The binder covered a patch of the phosphocarrier protein HPr from Mycoplasmatota made up of a short, largely nonpolar helix, the strand beside it and the surrounding loops. Exposed isoleucine and methionine side chains lay next to accessible backbone groups, with acidic residues at the rim.

Target sequence: MKQHRFVISSKEGLHARPAAKLSQLASTYQDRIDIIYEDCQMTLKSIIGVMSLGIPEGAEFYIQVEGRNEDEMISRVQNLLLEEGLIE

Starting minibinder, 94 residues: NRELEALIEELEKRKRKIRRSTRDFVKALEEGSESKEKLREMYESILESIREWERRIEKFGEKAERDEAGQKLYKIYKIQVKMMYEGLKEFEEQ

Folding the sequences together gives this model.
């Protein structure tokens, strides 16, 4: 199990467009991948769950990966967040 | 300030319940464990909870009109309401 901390720098927070891309990426992962914010843990594979967290600008959140190739999956999530301008 | 603190506590309790209900709904969708009628019921219940939470957020915003920290929190709550609605639209459009 690997857990990685991120901080949102986008003024729009973790909004629908990048949330959809994150859930699409997460859905390619065979094992468990979750997003954690304010002590609420949701599957990253569902945009409904991700959006229900309402992660705003400046908020910290965690991605937790539990399965095979955990480090690679965290790297792919980080790269996507960078490409979408959500983190620095 | 005590009045604002009580309102924040209530808003946070409602938020936690909405998130829990949403997690249950997402799990039911993922597992295919509930009928279409039950899924619709769960969805509508979540929407009603968000509408009620939104109404209370507006009351909080009025009470916190001249409180700088309260106004910042009000803006965060408004963003969270919007995101919850946007997420649930994915179910409607499928």
């Amino acid at each position: 199990m690997k857990q990685h901390r991120f901080v949102i720098s986008s003024k729009e927070g973790l909004h629908a467009r990048p949330a959809a891309k994150l859930s699409q990426l997460a859905s390619t992962y065979q094992d468990r991948i979750d997003i954690i914010y304010e002590d609420c843990q949701m599957t990253l594979k569902s945009i409904i769950g991700v959006m229900s967290l309402g992660i705003p600008e400046g908020a910290e959140f965690y991605i937790q990966v539990e399965g095979r190739n955990e480090d690679e999956m965290i790297s792919r999530v980080q790269n996507l967040l960078l490409e979408e301008g959500l983190i620095e | 300030n005590r009045e604002l603190e009580a309102l924040i506590e209530e808003l946070e309790k409602r938020k936690r319940k909405i998130r829990r209900s949403t997690r249950d709904f997402v799990k039911a969708l993922e597992e295919g464990s509930e009928s279409k009628e039950k899924l619709r019921e769960m969805y509508e219940s979540i929407l009603e909870s968000i509408r009620e939470w939104e109404r209370r957020i507006e009351k909080f915003g009025e009470k916190a009109e001249r409180d700088e920290a309260g106004q910042k929190l009000y803006k965060i709550y408004k963003i969270q309401v919007k995101m919850m609605y946007e997420g649930l639209k994915e179910f409607e459009e499928q």

None of these binders was made or assayed, so every structure and outcome is a computed prediction.

The starting design faced HPr with its first and third helices. On helix 1, Lys15 and Arg19 formed salt bridges with target Glu38, Arg23 reached the strand at target Gln41 and Met42, and Thr22 and Val26 rested against the short helix. On helix 3, Gln80, Met83, Met84 and Glu90 ran along the target from Gly54 to Ile47. A script chose the swaps, and each candidate was built on the incumbent, the best design up to that point.

## Candidate 1: R19Q

In the R19Q variant, predicted recognition of HPr was far poorer than in the incumbent. Binder Arg19, on helix 1, had paired with target Glu38, lain against Cys40 and Leu53, and hydrogen-bonded to the Leu53 backbone. Glutamine is shorter and uncharged, so it probably could not do these jobs together. The variant could not be placed reliably on the target and was dropped.

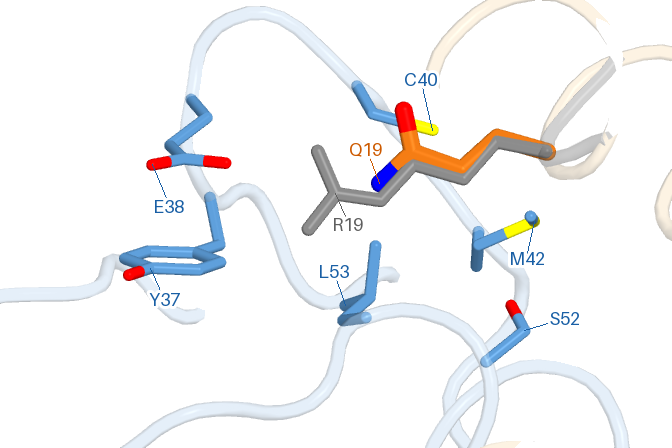
R19Q laid onto the earlier pose near target Glu38, Cys40 and Leu53, with the old side chain gray, the new one orange and target residues blue. Each close-up shows one of several predicted models, with close polar atoms joined by dashes; some don't hold up in repeat predictions, and the text doesn't count them.

## Candidate 2: M84Q/G87V

The mutant M84Q/G87V was classified by prediction as strongly affinity-reducing. On binder helix 3, Met84 had rested on target Ser52, while Gly87 only grazed target Ile48 and Met51. No dependable complex emerged for the variant. A polar amide at 84 may have spoiled the packing, or valine may have crowded the space that glycine left open, but the two effects could not be separated.

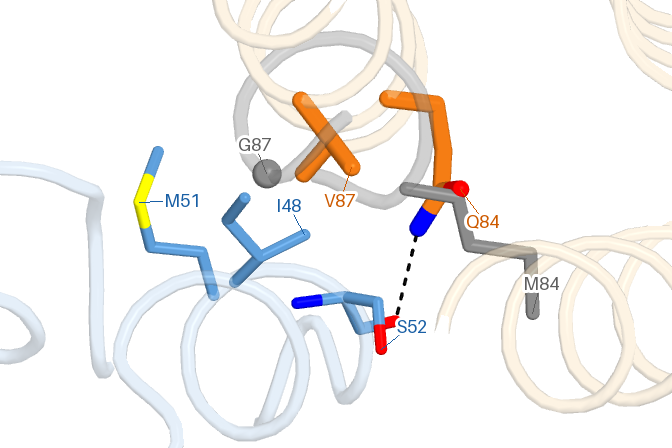
M84Q/G87V with target Ile48, Met51 and Ser52.

## Candidate 3: K15I

When K15I was assessed, the binder was predicted to underperform the incumbent by a wide margin. Lys15 on binder helix 1 had formed a salt bridge with target Glu38, which the nonpolar isoleucine cannot do. The variant had no well-defined binding position, suggesting that this charge pair helped to locate the starting design.

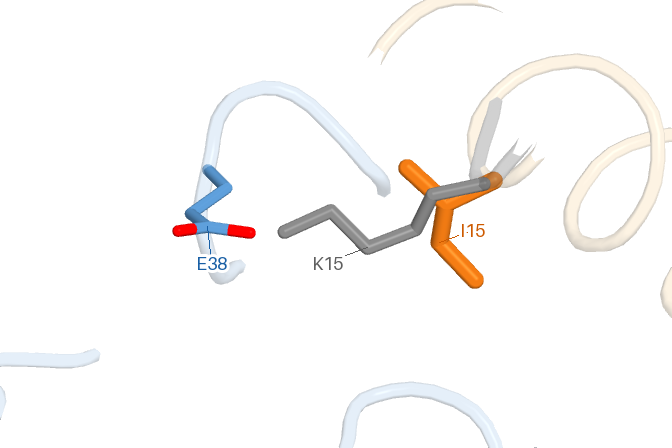
K15I overlaid on the earlier pose, with target Glu38.

## Candidate 4: R19H/F25V

Against the incumbent, R19H/F25V was predicted to make a much poorer binder. Histidine is short and mostly neutral, an unlikely substitute for binder Arg19 in its bridge to target Glu38. Further along helix 1, valine replaced a ring that had just brushed target Ile48. The new contacts were too uncertain to read. The earlier R19Q result pointed to the loss of arginine, although F25V may have contributed.

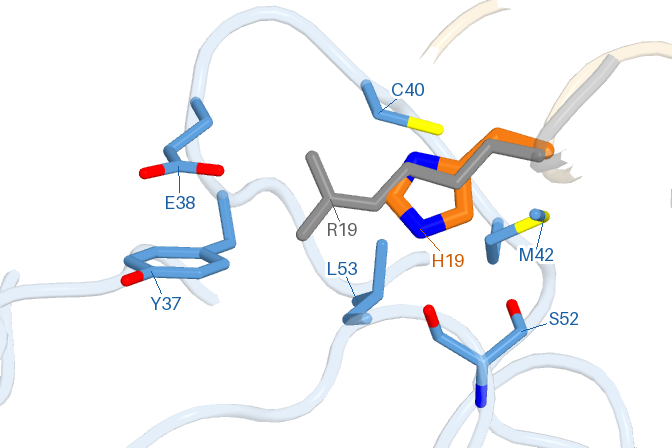
R19H overlaid on the earlier pose, near target Glu38, Cys40 and Leu53.

## Candidate 5: M84T

In the M84T variant, modelled recognition of the target fell far below the incumbent's. Binder Met84 had packed against target Ser52, and with threonine there was no convincing docked arrangement. This single swap showed that the starting design was sensitive at position 84. Threonine's shorter reach and its branching near the backbone, which suits helices poorly, were both plausible causes.

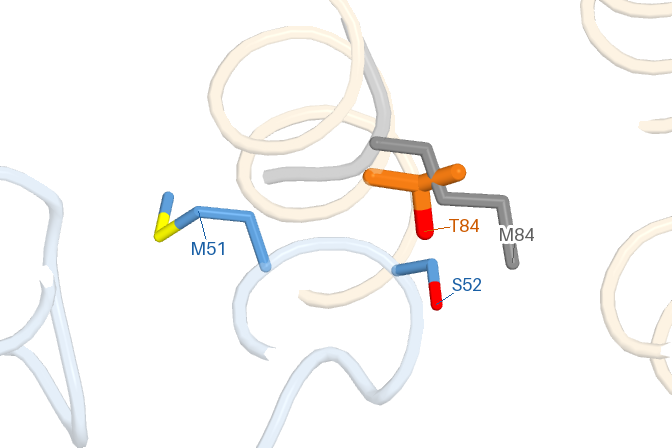
M84T superimposed on the earlier pose, with target Met51 and Ser52.

## Candidate 6: R23V

The computed classification of R23V was strongly affinity-reducing. Arg23 on binder helix 1 had lain along target Met42 and hydrogen-bonded to the backbone of target Gln41. Valine has neither the length nor a side-chain donor, which may explain why the variant found no trustworthy placement. The starting design remained the incumbent.

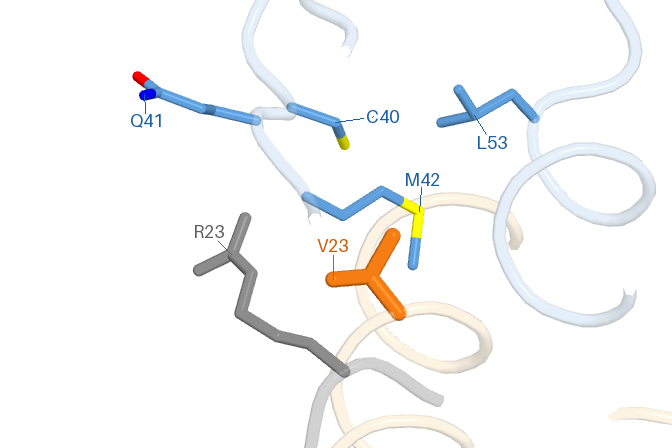
R23V with target Cys40, Gln41, Met42 and Leu53.

## Candidate 7: R23K/L88F

On assessment of R23K/L88F, the binder was predicted to outperform the incumbent. Binder Lys23 kept arginine's hydrogen bond to the target Gln41 backbone and its packing against Met42. On helix 3, Leu88 had scarcely reached target Ile48, whereas Phe88 settled against it. Binder Phe25 and Phe91 also came into contact with Ile48, and binder Thr22 with target Met42.

Aromatic rings gathering around an exposed isoleucine would shield it from water, a reasonable explanation for the gain, although neither swap was tried alone. Both were carried forward.

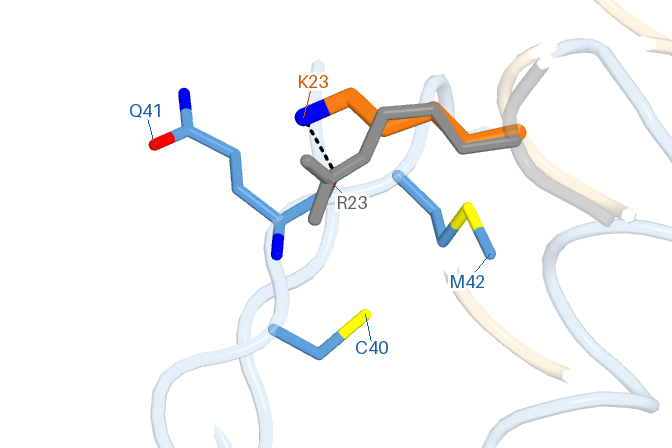
R23K with target Cys40, Gln41 and Met42.

## Candidate 8: I79F

Against the new incumbent, I79F was predicted to give a better binder. Ile79 on binder helix 3 had made no lasting contact with HPr. Phenylalanine reached the target loops and lay against their Glu12, Gly54, Ile55 and Pro56. Nearby, binder Met83 gave up target Gly13 and Ile55 and picked up His15.

The longer, flat side chain apparently covered loop surface beyond isoleucine's reach, and glycine and proline both make good partners for an aromatic face. The incumbent now carried R23K/I79F/L88F.

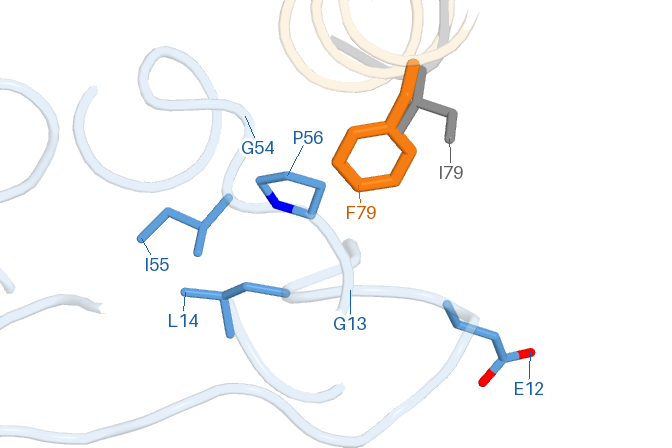
I79F with target Glu12, Gly54, Ile55 and Pro56.

## Candidate 9: R19Q

With R19Q placed in this updated design, recognition of HPr was predicted to be poorer than in the incumbent. Binder Gln19 still touched target Cys40 and hydrogen-bonded to the Ser52 backbone, but it lost the Glu38 salt bridge and arginine's hold on Leu53. Binder Val26 also slipped off target Ile48. The penalty was milder than in the starting design, perhaps because the added aromatic packing held the complex in place.

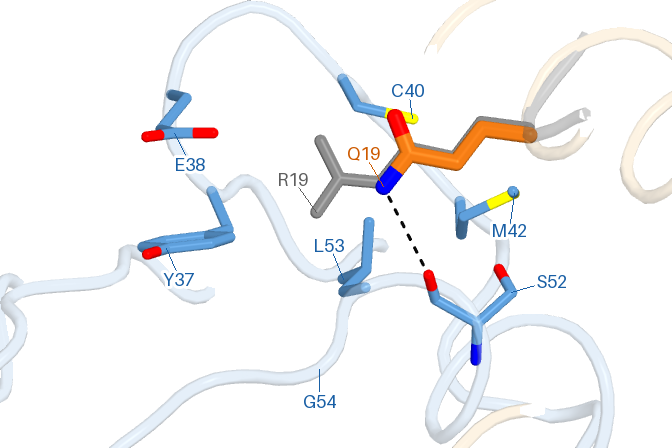
R19Q with target Glu38, Cys40, Ser52 and Leu53.

## Candidate 10: K23L/Q80E

The mutant K23L/Q80E fell into the strongly affinity-reducing class in the predictions. Binder Leu23 preserved the packing against target Met42 but could not bond to the Gln41 backbone. On helix 3, Glu80 lost glutamine's hydrogen bond to the target Gly54 backbone and hardly met that residue. The bridge from binder Lys15 to target Glu38 also disappeared. Each swap removed a hydrogen-bond donor, a likely cost opposite backbone carbonyls, though their individual shares were unknown.

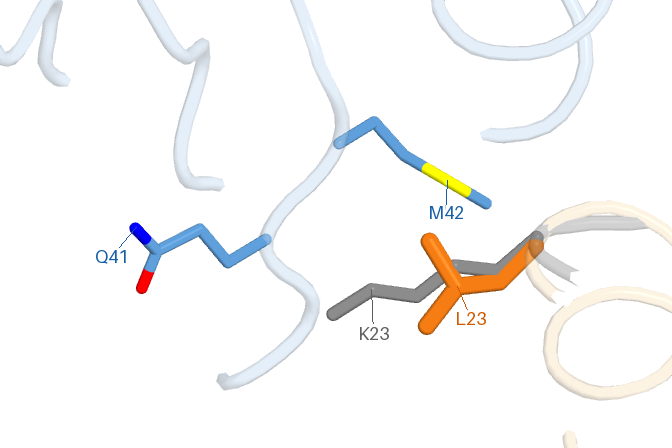
K23L with target Gln41 and Met42.

## Candidate 11: T22V

Assessed with T22V, the binder was expected to perform about like the incumbent. Valine on helix 1 touched target Met42, Ile48 and Ser52 just as threonine had, although binder Val26 lost its contact with Ile48. The two side chains are nearly the same shape, so fit seemed to matter more here than the hydroxyl. Thr22 was retained.

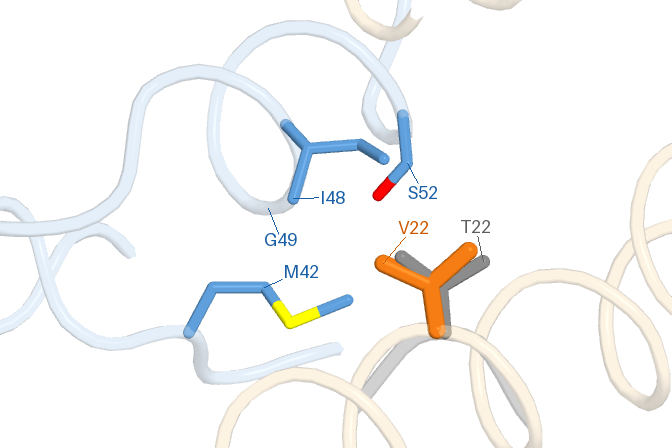
T22V with target Met42, Ile48, Gly49 and Ser52.

## Candidate 12: R40E

Relative to the incumbent, R40E was predicted to leave binding essentially unchanged. Binder position 40 lay on helix 2, and neither arginine nor glutamate there made a persistent contact with HPr. That probably explained why even a charge reversal was tolerated. The swap was not adopted.

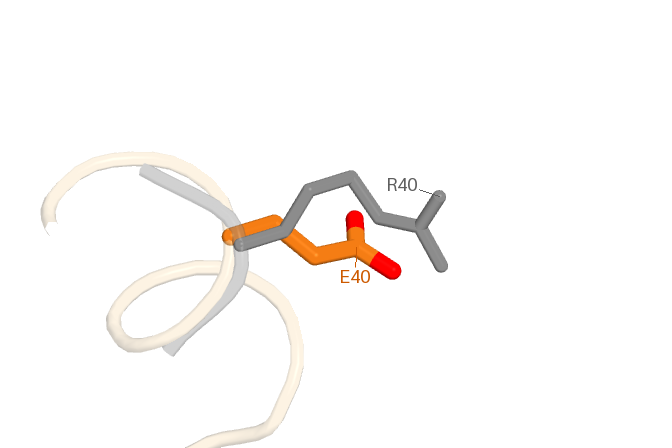
R40E, with no target residue near enough to be drawn.

## Candidate 13: K17A

In the K17A variant, computed recognition of the target was about equal to the incumbent's. Although binder Lys17 sat between Lys15 and Arg19 on helix 1, it did not steadily engage HPr, and neither did alanine. Positive charge on this helix appeared useful where it had a specific partner. The incumbent stood.

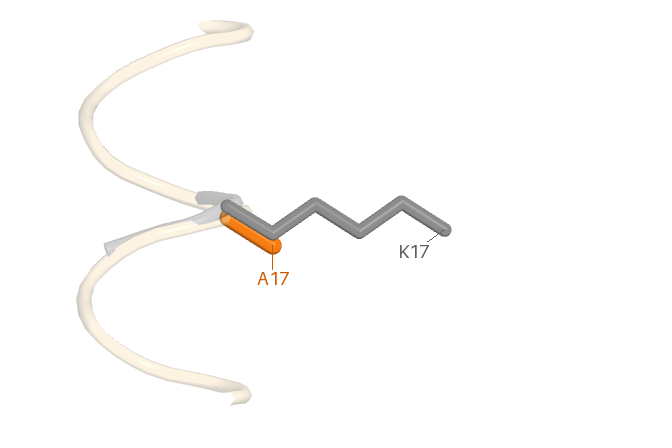
K17A, with no target residue within drawing distance.

## Candidate 14: R19Q/F88V

The predicted classification for R19Q/F88V was strongly affinity-reducing. The binder lost both the arginine that paired with target Glu38 and a ring that covered target Ile48, and no reliable binding mode remained. R19Q alone had done less harm to the same incumbent, so the comparison implicated F88V as well. Valine was presumably too small to maintain the packing around Ile48.

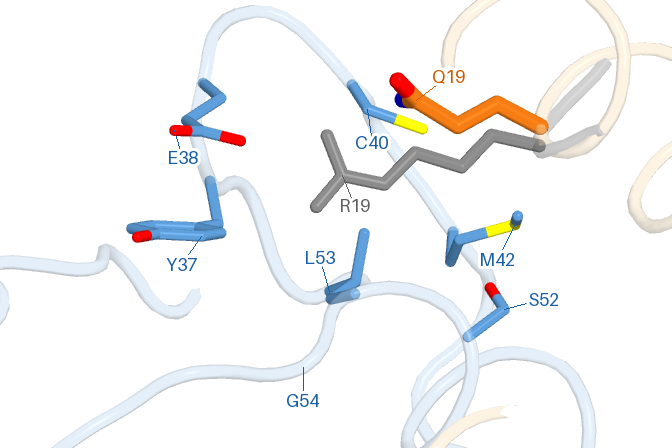
R19Q laid onto the earlier pose, near target Glu38, Cys40, Ser52 and Leu53.

## Candidate 15: R19M/K23R

When R19M/K23R was assessed, the modelled binder underperformed the incumbent. Binder Met19 touched only target Ser52. Binder Arg23 lay against target Cys40, Met42 and Ser52, bonding to the backbone of Ser52 in place of Gln41.

The whole binder shifted. Its Lys27 took up the Gln41 backbone, its Val26 traded target Ser46 for Met42 and Gly49, and its Thr22 left Met42. Binder Lys15 also parted from target Glu38, leaving that carboxylate without its salt bridges, a loss the new contacts apparently did not repay.

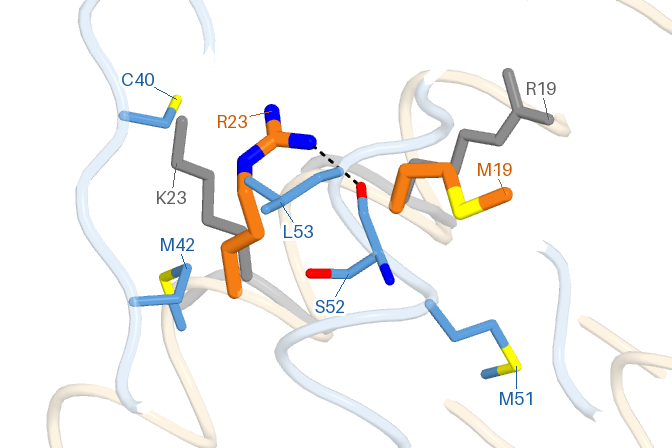
R19M/K23R with the old binder laid onto the new pose, near target Cys40, Met42 and Ser52.

## Candidate 16: M84T/F91Y

Against the incumbent, M84T/F91Y was predicted to yield a poorer binder. On helix 3, Thr84 stayed against target Ser52 and added a hydrogen bond to its backbone, while Tyr91 kept phenylalanine's contact with target Ile48. The losses appeared on helix 1, where Arg19 gave up its own bond to the Ser52 backbone and Thr22 came away from Ile48 and Ser52. The new hydrogen bond may have come at the expense of the neighbouring helix's fit, but neither swap was isolated in this background.

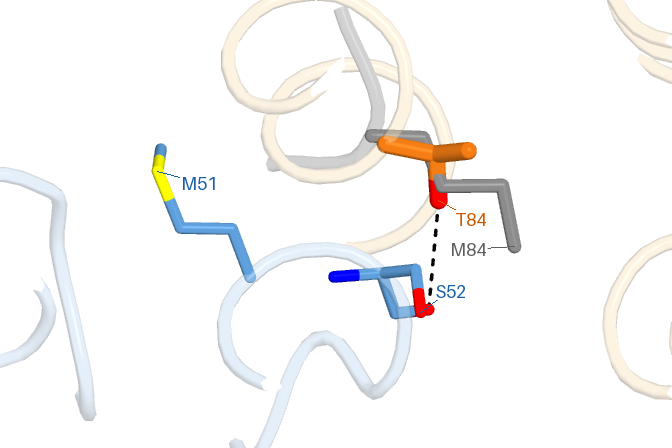
M84T with target Met51 and Ser52.

## Candidate 17: E86Q/F91K

In the E86Q/F91K variant, predicted recognition of HPr was weaker than in the incumbent. Glu86 on binder helix 3 had only skimmed target Ala16 and Met51, and glutamine made firmer contact with Met51. Binder Lys91 still reached target Ile48, but binder Thr22 lost Ile48 and binder Glu90 lost target Ala16. A flexible, charged lysine was probably a worse cover for isoleucine than a phenyl ring, although E86Q could not be ruled out.

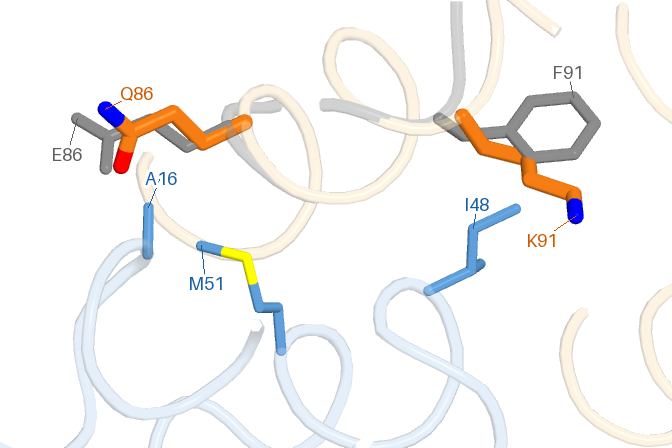
E86Q/F91K with target Ala16, Ile48 and Met51.

## Candidate 18: K15N/F79H

The mutant K15N/F79H was computed to be strongly affinity-reducing. Binder Asn15 lost the salt bridge to target Glu38 and found no stable replacement. Binder His79 kept target Gly54 and Pro56 and hydrogen-bonded to the Ile55 backbone, but no longer covered target Glu12.

Elsewhere, binder Arg19 and Gln80 lost their backbone bonds to target Ser52 and Gly54, respectively, and binder Thr22 left target Ile48. The missing charge at 15 fitted the K15I result, and the smaller, more polar ring may have added to the damage.

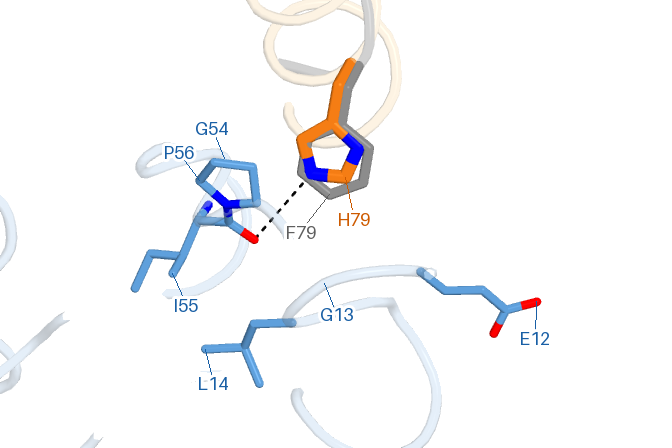
F79H with target Glu12, Gly54, Ile55 and Pro56.

## The resulting design

The best design was candidate 8, carrying R23K/I79F/L88F. It was predicted to bind far better than the starting design, and its interface was modelled with confidence.

Final sequence: NRELEALIEELEKRKRKIRRSTKDFVKALEEGSESKEKLREMYESILESIREWERRIEKFGEKAERDEAGQKLYKIYKFQVKMMYEGFKEFEEQ

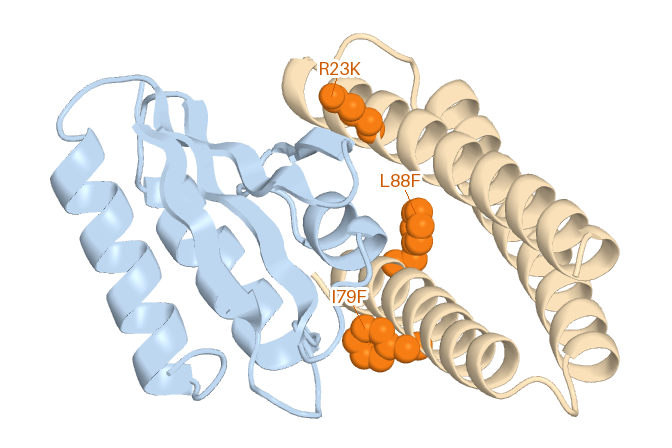
The whole final complex, with HPr pale blue, the binder pale orange and the side chains changed by R23K/I79F/L88F as orange spheres.

## What the predictions favored on HPr

On binder helix 1, the predictions favored long, positive side chains. Lys15 and Arg19 paired with target Glu38, and Arg19 also bonded to the backbone of target Ser52 and Leu53. Position 23 suited lysine or arginine, either of which could lie along target Met42 and donate a hydrogen bond to backbone. Position 22 accepted a small branched residue, threonine or valine.

On helix 3, they favored large nonpolar side chains: Phe79 over the target loop from Gly54 to Pro56, Met84 against target Ser52, and Phe88 and Phe91 joining helix 1's Phe25 around target Ile48. A donor such as Gln80 appeared to suit the target Gly54 backbone. The evidence for binder positions 79 and 84 included single swaps, whereas that for 25, 80, 88 and 91 came only from paired ones.

Binder positions 17 and 40 tolerated the swaps tried. The predictions argued against removing the charge at 15 or 19, placing a purely aliphatic residue at 23 or a polar one at 84, and, less certainly, against exchanging the interface phenylalanines for smaller or more polar side chains.